Target, a lipocalin-like domain-containing protein from a Saprospirales bacterium: MFASCGDDTEDCSAGLYGDDCENRLQDLYIGTWSGDDCDGDPYSIVISGGDTAEDIVILNGGLEIQGKATSQTMFDIPTQTLTEPVFQLEVTIVGDGTLLEDGTISFTATVTSAFGGGTCTNIMTKQ

Starting nanobody: QVQLQESGGGLVQAGGSLRLSCAASGTTLSDEFSGWYRQAPGKEREFVATIYYGDATRYADSVKGRFTISRDNAKNTVYLQMNSLKPEDTAVYYCAVQDSQYIRNVRYEAYWGQGTQVTVSS

Backbone model:
């Protein structure tokens, strides 16, 4: 039996990491995360895995926000336009997250819409 | 604590009119988004109308021209005037309200009322 070593760590398929290319980037972010919003009110989000090892889906108040784990410490939220389902408001979202050494995520998002928007950075703790 | 109380439902013949009211407590509607939804038996809850900050409105295609959403800030109440009612308008009608800070906080949660029944007979 031969252990198939990835001789070159740069050769892991997208979204995989580690010496044996067995670890999925999405797994670093999957979970329920809680923190305060920019006005100090508590809220939580659920991050689930998407179709591939680098894809994540962020569930926030009925919106499904698509994200991509780009490294062992970062994910991106590519610019996307979503329709908020309760009030039928189109919002455009872009952002990112950073997994900090204490195990929290610094989550930053910029939202624009016809009725305003802004940029928020929140520290989220895994539940 | 936000509480929403719908009223004004009832039984009406096709072609008739009703006005629904949603009185809010624990929040001030003047700077909020407010909306109406409906749910018929065995169906998913569906959008009817929204009134946004600054009084812009949006309607489902099925009710455009027949329904009008409005807000009375002095009474802290949002209304749905329903004219030319059809049997397919039969449903429980729910109001919903969203905090004005909703957009910038990437926080998409609404408060919901308990609903009021509208029944349109043919």
């Amino acid at each position: 039996m031969f252990a198939s070593c990835g001789d070159d760590t740069e050769d892991c398929s997208a979204g995989l990491y580690g010496d044996d290319c067995e670890n999925r980037l999405q797994d670093l972010y999957i979970g329920t995360w809680s923190g305060d919003d920019c006005d100090g009110d508590p809220y939580s989000i659920v991050i689930s895995g998407g179709d591939t090892a680098e894809d994540i889906v962020i569930l926030n108040g009925g919106l499904e926000i698509q994200g991509k784990a780009t490294s062992q410490t970062m994910f991106d939220i590519p610019t996307q336009t979503l329709t908020e389902p309760v009030f039928q408001l189109e919002v455009t979202i872009v952002g990112d997250g950073t997994l900090l050494e204490d195990g929290t995520i610094s989550f930053t998002a910029t939202v624009t819409s016809a009725f305003g928007g802004g940029t928020c950075t929140n520290i989220m703790t895994k539940q | 604590q936000v509480q929403l109380q719908e009223s004004g439902g009832g039984l009406v013949q096709a072609g008739g009119s009703l006005r629904l009211s949603c009185a809010a407590s624990g929040t001030t509607l003047s700077d909020e988004f407010s909306g109406w939804y409906r749910q018929a038996p065995g169906k998913e809850r569906e959008f009817v109308a929204t009134i946004y900050y600054g009084d812009a409105t949006r309607y489902a295609d099925s009710v455009k021209g027949r329904f009008t959403i409005s807000r009375d800030n002095a009474k802290n109440t949002v209304y749905l005037q329903m004219n030319s009612l059809k049997p397919e308008d039969t449903a429980v009608y729910y109001c919903a309200v969203q905090d004005s800070q909703y957009i910038r906080n990437v926080r998409y949660e609404a408060y919901w009322g308990q609903g009021t029944q509208v029944t349109v007979s043919s």

The target site combines an acidic patch (Asp37, Asp39, Asp41) with a hydrophobic surface (Val86, Phe87, Leu89, Phe115). The nanobody's CDR3 reaches both, while CDR1, CDR2 and nearby framework residues gather around the hydrophobic part. Numbering is sequential along each chain, not by an antibody scheme.

Every structure and binding outcome here is predicted, and none is measured. Each design substitutes nanobody residues in the template, the best sequence so far, and is compared with it.

## Design 1

What does S34D+Y52W+Y102W do to the starting nanobody?

Prediction: Binding is about the same. In CDR2, Trp52 still packs against target Leu89 and Phe115 but lacks the tyrosine's hydrogen bonds to the backbone. In CDR3, Trp102 gains packing on target Leu63, Val91 and Val111, which may compensate. CDR1 position 34 only grazes the target either way.

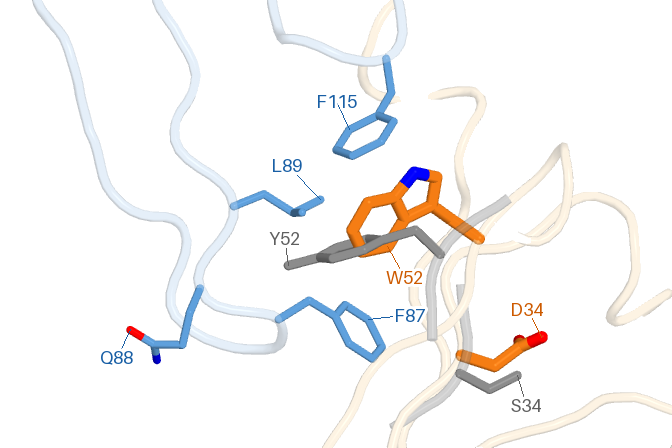
Y52W and S34D near Phe87, Gln88, Leu89 and Phe115, with old side chains gray, new ones orange and target residues blue. Only one of the repeated predictions is pictured each time, with dashes for its possible hydrogen bonds; the description keeps to bonds found in a majority of the models.

## Design 2

How does Y52R+R104G fare?

Prediction: It binds more weakly, with no reliable pose. The template's Tyr52 lies against target Leu89 and Phe115, and its Arg104 forms a salt bridge with target Asp39. Putting charge on a hydrophobic surface and removing that bridge could each hurt.

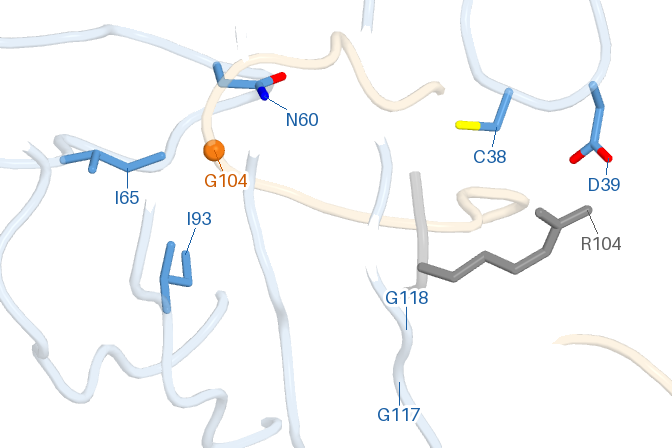
R104G, laid onto the template's pose, near target Asp39, Gly117 and Gly118.

## Design 3

What follows from S34R+G35F+Y53S?

Prediction: Binding is weaker, and the model cannot place the nanobody with confidence. The original residues only brush target Phe87 or Phe115, so lost contacts explain little. The larger CDR1 side chains may not fit.

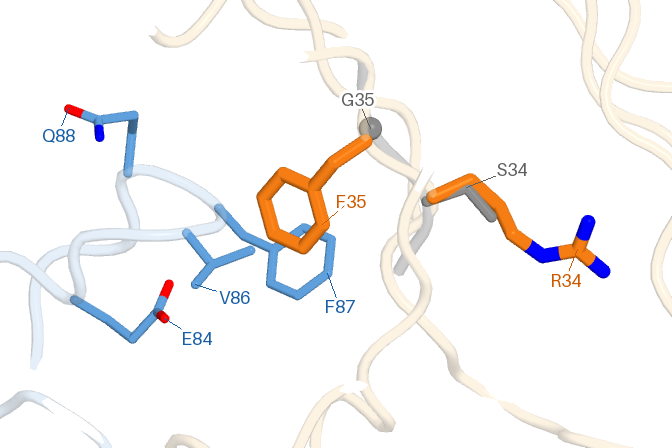
G35F and S34R, laid onto the template's pose, near target Val86 and Phe87.

## Design 4

What about N105K+Y108F in CDR3?

Prediction: This design binds more tightly and becomes the template. Lys105 forms a salt bridge with target Asp39, where asparagine offered a hydrogen bond. Phe108 keeps the packing on target Leu63, adds Val111 and makes a backbone hydrogen bond to Asn60. Both the positive charge and the less polar ring seem suited to their neighbors, though their effects cannot be separated.

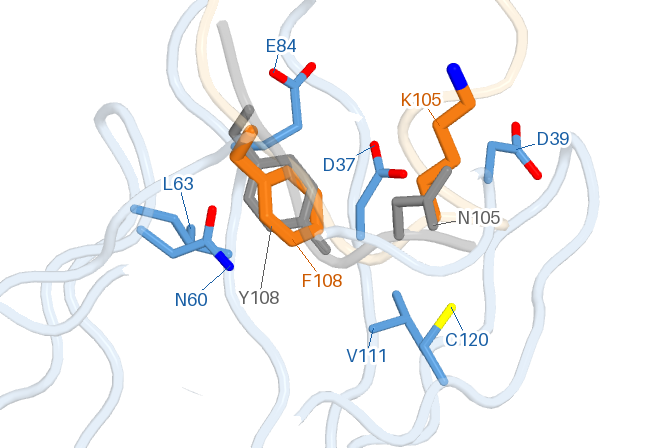
Y108F and N105K near target Asp39, Asn60, Leu63 and Val111.

## Design 5

Does S34V+T50W+E109T alter binding?

Prediction: Hardly, and the template stays. Trp50 packs on target Phe87 just as threonine does, while positions 34 and 109 remain peripheral. Nanobody Lys105 gains a salt bridge to target Asp37, but Tyr52 loses its hydrogen bond to the target backbone.

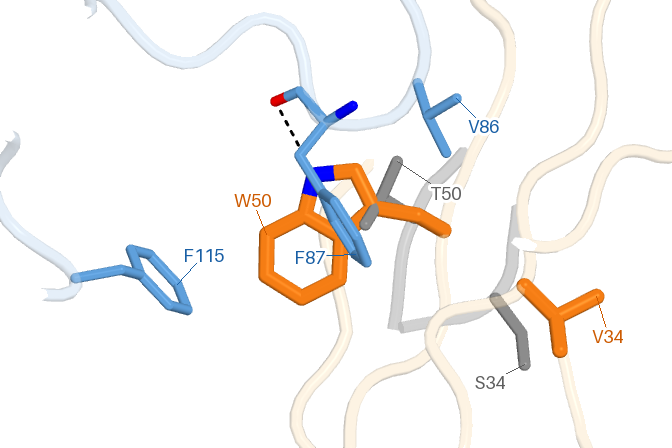
T50W and S34V near target Val86, Phe87 and Phe115.

## Design 6

Where does G35N+T50I+R107N land?

Prediction: It is level with the template, which is kept. Asn35 and Ile50 both rest on target Phe87. Asn107 replaces arginine's salt bridge to target Asp37 with a hydrogen bond and still packs on Tyr43, so a charge there appears dispensable.

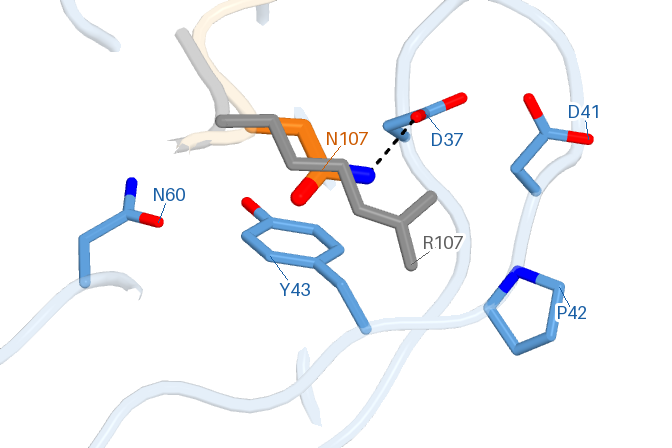
R107N near target Asp37, Pro42 and Tyr43.

## Design 7

What is the effect of Y52W+A96Y?

Prediction: There is no real change, so neither is kept. Trp52 loses the tyrosine's contacts with target Phe87, Leu89 and Phe115, while Tyr96 packs on Val86. That packing and new salt bridges from nanobody Lys105 may balance the loss.

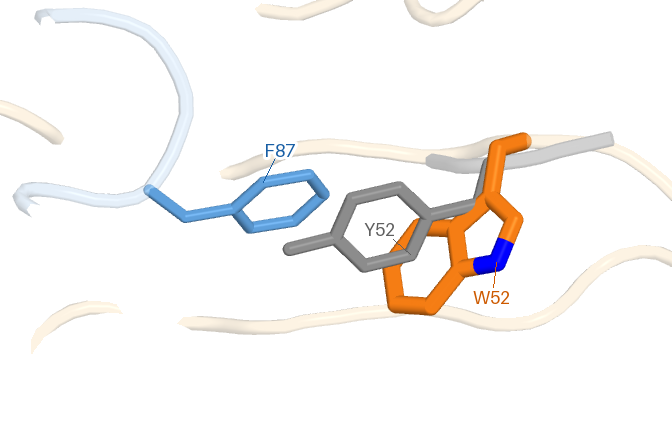
Y52W near target Phe87, with the template laid onto the new pose.

## Design 8

How does G35D+R107S compare?

Prediction: Binding is far weaker, and no dependable pose emerges. Serine may be too short to reach target Asp37 and Tyr43 as Arg107 does. Asp35 would also put a charge beside target Phe87, so either substitution could be responsible.

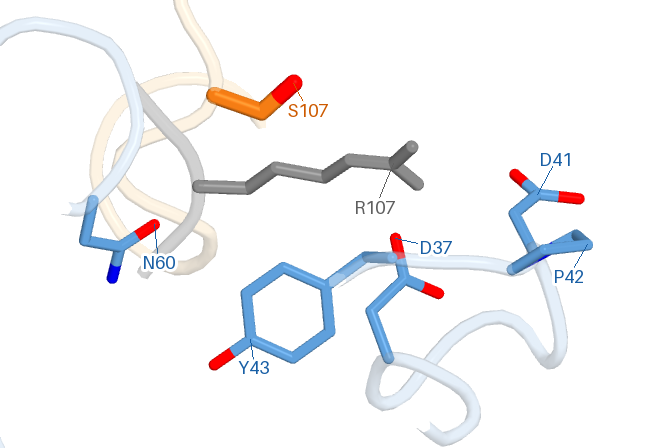
R107S near target Asp37, Pro42 and Tyr43.

## Design 9

What happens with T50D+I103P+R107P?

Prediction: The nanobody binds much more weakly. Its pose shifts: Asp50 leaves target Phe87, Pro103 loses isoleucine's packing on Leu89, and Pro107 moves away from Asp37 and Tyr43. Framework Tyr37 also loses its hydrogen bonds to the target backbone. The prolines may distort CDR3, and aspartate is a poor match for a phenyl ring.

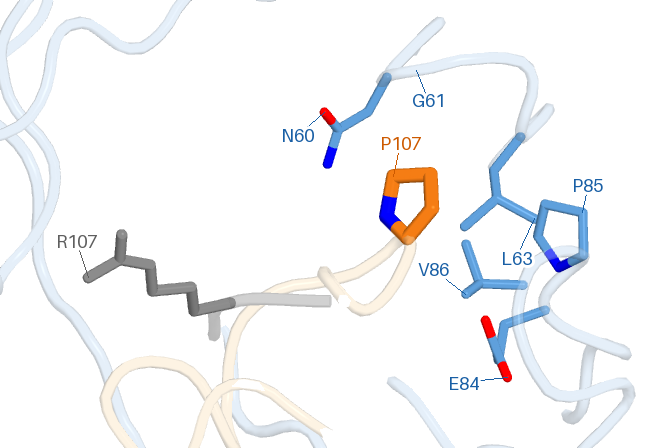
R107P near target Asn60, Gly61, Leu63 and Pro85, with the template laid onto the new pose.

## Design 10

What does T50I+R107N do?

Prediction: Binding tightens, making this the new template. Ile50 extends threonine's packing from target Phe87 to Gln88, and Asn107 hydrogen-bonds to Asp37 while resting on Tyr43. Design 6 differs only by G35N, so asparagine at 35 apparently cancels the pair's benefit.

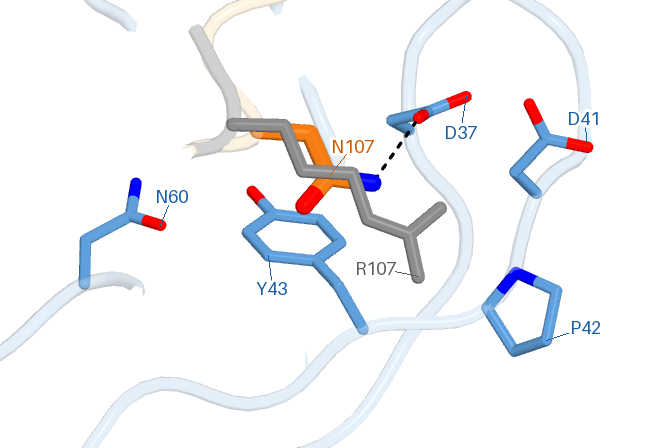
R107N beside target Asp37, Asp41 and Tyr43.

## Design 11

Does Q98Y+D99N+Y102K make a difference?

Prediction: Binding stays roughly level, and the template is unchanged. Lys102 gives up the tyrosine's contacts with target Glu84 and Leu89 for salt bridges to Asp37, Asp39 and Asp41. Asn99 removes a negative charge near that patch, and Tyr98 adds packing on target Leu89. Lost packing elsewhere, including nanobody Tyr52 on Leu89, may offset these gains.

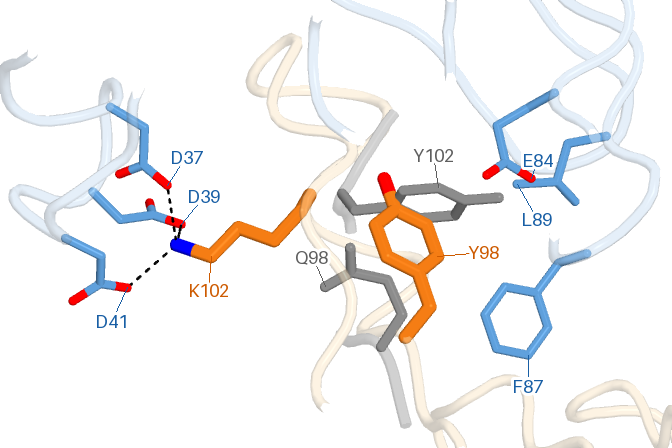
Y102K and Q98Y near target Asp37, Asp39, Asp41, Phe87 and Leu89.

## Design 12

What comes of Y102R+N107Y+E109I?

Prediction: Much weaker binding results. Arg102 leaves target Glu84 and Leu89 yet only skims the acidic patch. Tyr107 keeps contact with target Tyr43 but loses the hydrogen bond to Asp37, and Ile109 loses glutamate's contacts with Tyr43 and Ser44. A positive charge near the patch seems insufficient without close pairing.

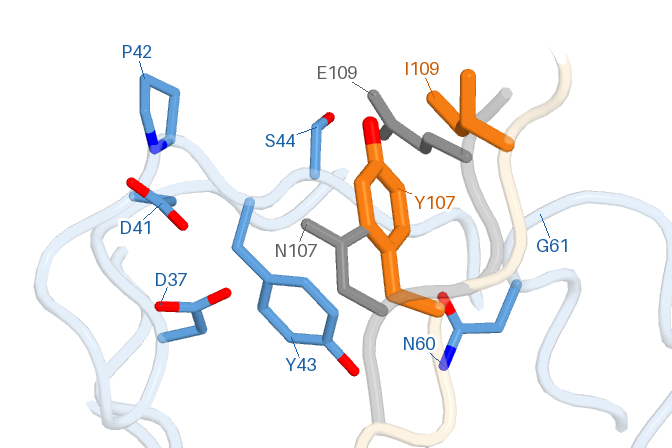
N107Y and E109I near target Asp37, Tyr43 and Ser44.

## Design 13

How does R58K+Q101S+Y102K perform?

Prediction: It binds more tightly and takes over as the template. Lys102 again trades target Glu84 and Leu89 for salt bridges across the acidic patch, and nanobody Asp99 no longer sits close to those like charges. In CDR2, Lys58 hydrogen-bonds to target Gln88, whose backbone the arginine contacts. Position 101 has no lasting contact either way. Charge pairing probably helps, but design 11 shows that Lys102 does not guarantee a gain.

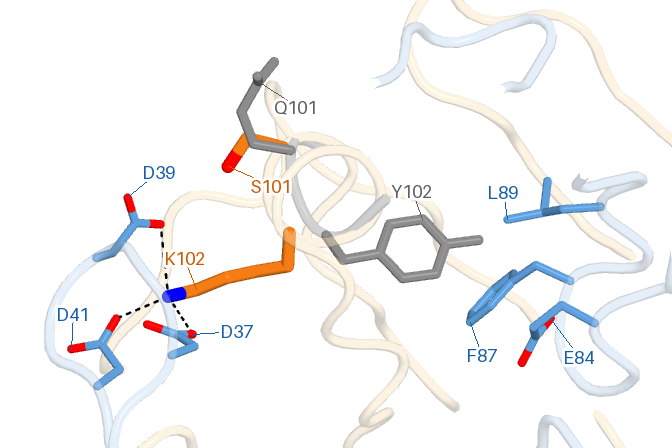
Y102K and Q101S near target Asp37, Asp39, Asp41 and Glu84.

## Design 14

What about Y53T+D55G+D99N?

Prediction: Tighter binding makes this the template. Tyr53 only grazes target Phe115, and none of the replacements holds a contact, so the cause looks indirect. Removing two aspartates may ease repulsion from an acidic target. Elsewhere, nanobody Gln98 gains a hydrogen bond to target Glu84, and Arg104 a backbone one to Gly118.

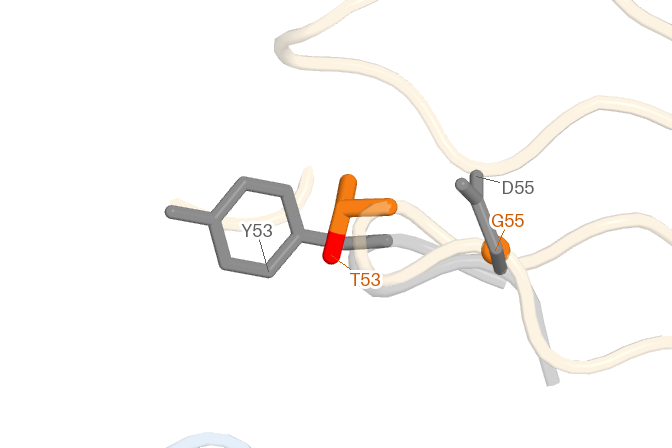
Y53T and D55G, with no target residue close enough to be drawn.

## Design 15

Does S34A+R104K shift the outcome?

Prediction: Binding is essentially unchanged, and the template stands. Lys104 loses arginine's contacts with target Phe115 and Gly116 but keeps the packing on Gly117 and the backbone hydrogen bond to Gly118, which may matter more. Ala34, like serine, is barely in contact.

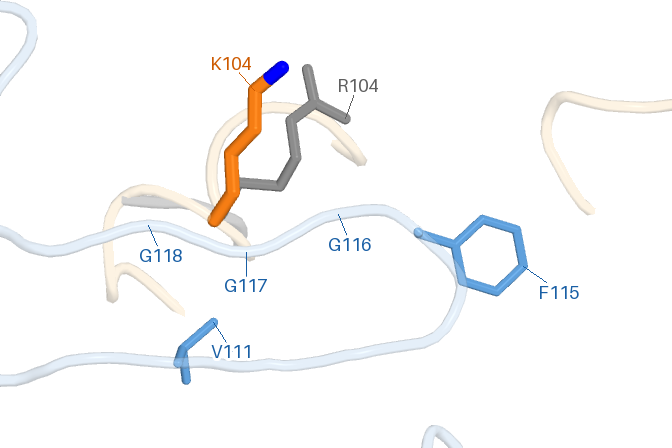
R104K near target Phe115, Gly116, Gly117 and Gly118.

## Design 16

What does F33L+K105E+E109Y bring?

Prediction: This design binds far more weakly. Glu105 replaces lysine's salt bridge with a like charge beside target Asp37 and Asp39, the likeliest cause. In CDR1, the smaller Leu33 also loses contact with target Leu89, while position 109 stays marginal.

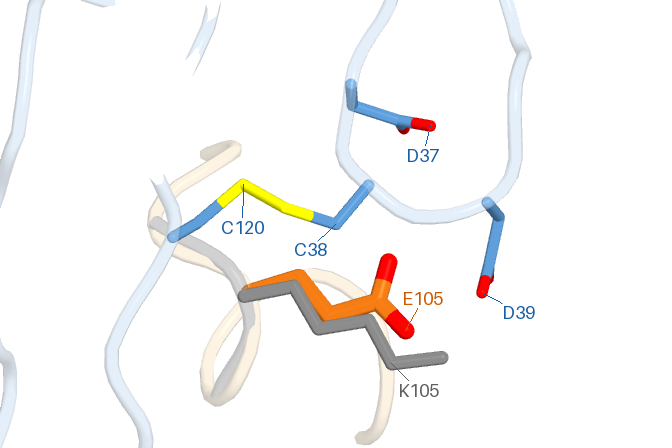
K105E near target Asp37, Cys38 and Asp39.

## Design 17

How does S34D+K102T turn out?

Prediction: Binding weakens sharply. Short, neutral Thr102 loses lysine's salt bridges to the acidic patch, and nanobody Arg104 and Val106 lose hydrogen bonds to the target. Asp34 still only grazes target Phe87 and is tolerated in design 1, which points toward K102T, although the templates differ.

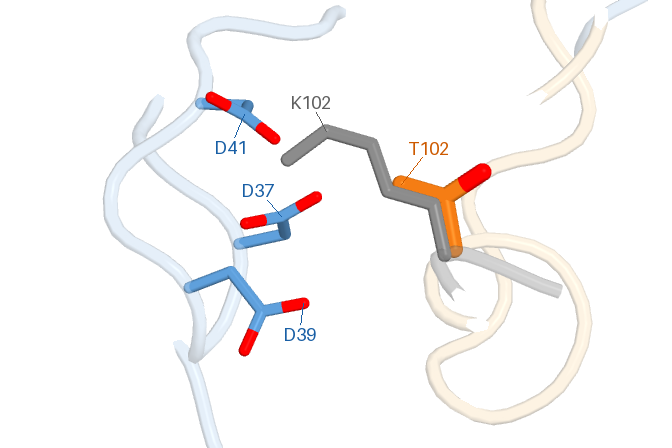
K102T near target Asp37, Asp39 and Asp41.

## Design 18

What is the result of F33Y+I50V?

Prediction: The nanobody binds much more weakly. Tyr33 loses phenylalanine's packing on target Phe115, and the shorter Val50 no longer reaches Gln88. Nanobody Gln98 and Arg104 also lose hydrogen bonds. Adding a hydroxyl and removing a carbon may together spoil a close hydrophobic fit.

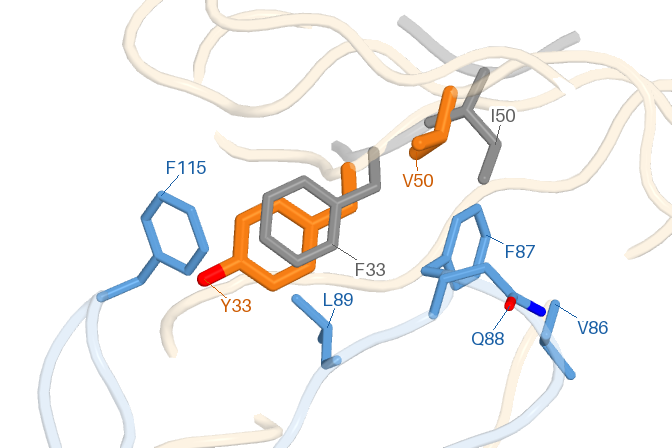
F33Y and I50V near target Phe87, Gln88, Leu89 and Phe115.

## What the target wants

Design 14 is the best overall, with a confidently modelled interface, and is predicted to bind far more tightly than the start. It carries T50I+Y53T+D55G+R58K+D99N+Q101S+Y102K+N105K+R107N+Y108F.

Its sequence: QVQLQESGGGLVQAGGSLRLSCAASGTTLSDEFSGWYRQAPGKEREFVAIIYTGGATKYADSVKGRFTISRDNAKNTVYLQMNSLKPEDTAVYYCAVQNSSKIRKVNFEAYWGQGTQVTVSS

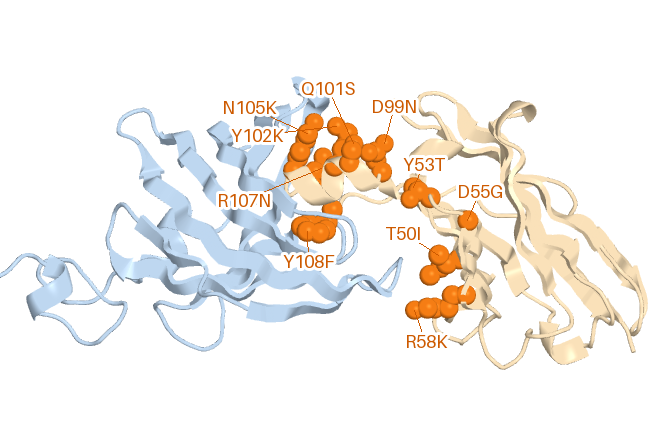
The final complex, with the target pale blue, the nanobody pale orange and side chains that differ from the start as orange spheres.

At the target's acidic patch, the predictions favor lysines at nanobody positions 102 and 105, with Asn107 hydrogen-bonding to Asp37. Arginine or lysine suits position 104, along the target's glycine stretch. Nanobody Val106 and Phe108 supply nonpolar packing and backbone hydrogen bonds to target Asn60.

On the hydrophobic surface around target Phe87, they favor nanobody Phe33, Ile50 and an aromatic residue at 52, with framework Tyr37 and Trp112 against target Val86. Nanobody Lys58 and Gln98 add hydrogen bonds at the edges, and keeping glycine at 35 looks safest.

The predictions argue against acidic residues facing the aspartates, charges against the hydrophobic surface, prolines at 103 and 107, and loss of the lysines' salt bridges. Because the substitutions come in groups, these are mostly inferences about any single position.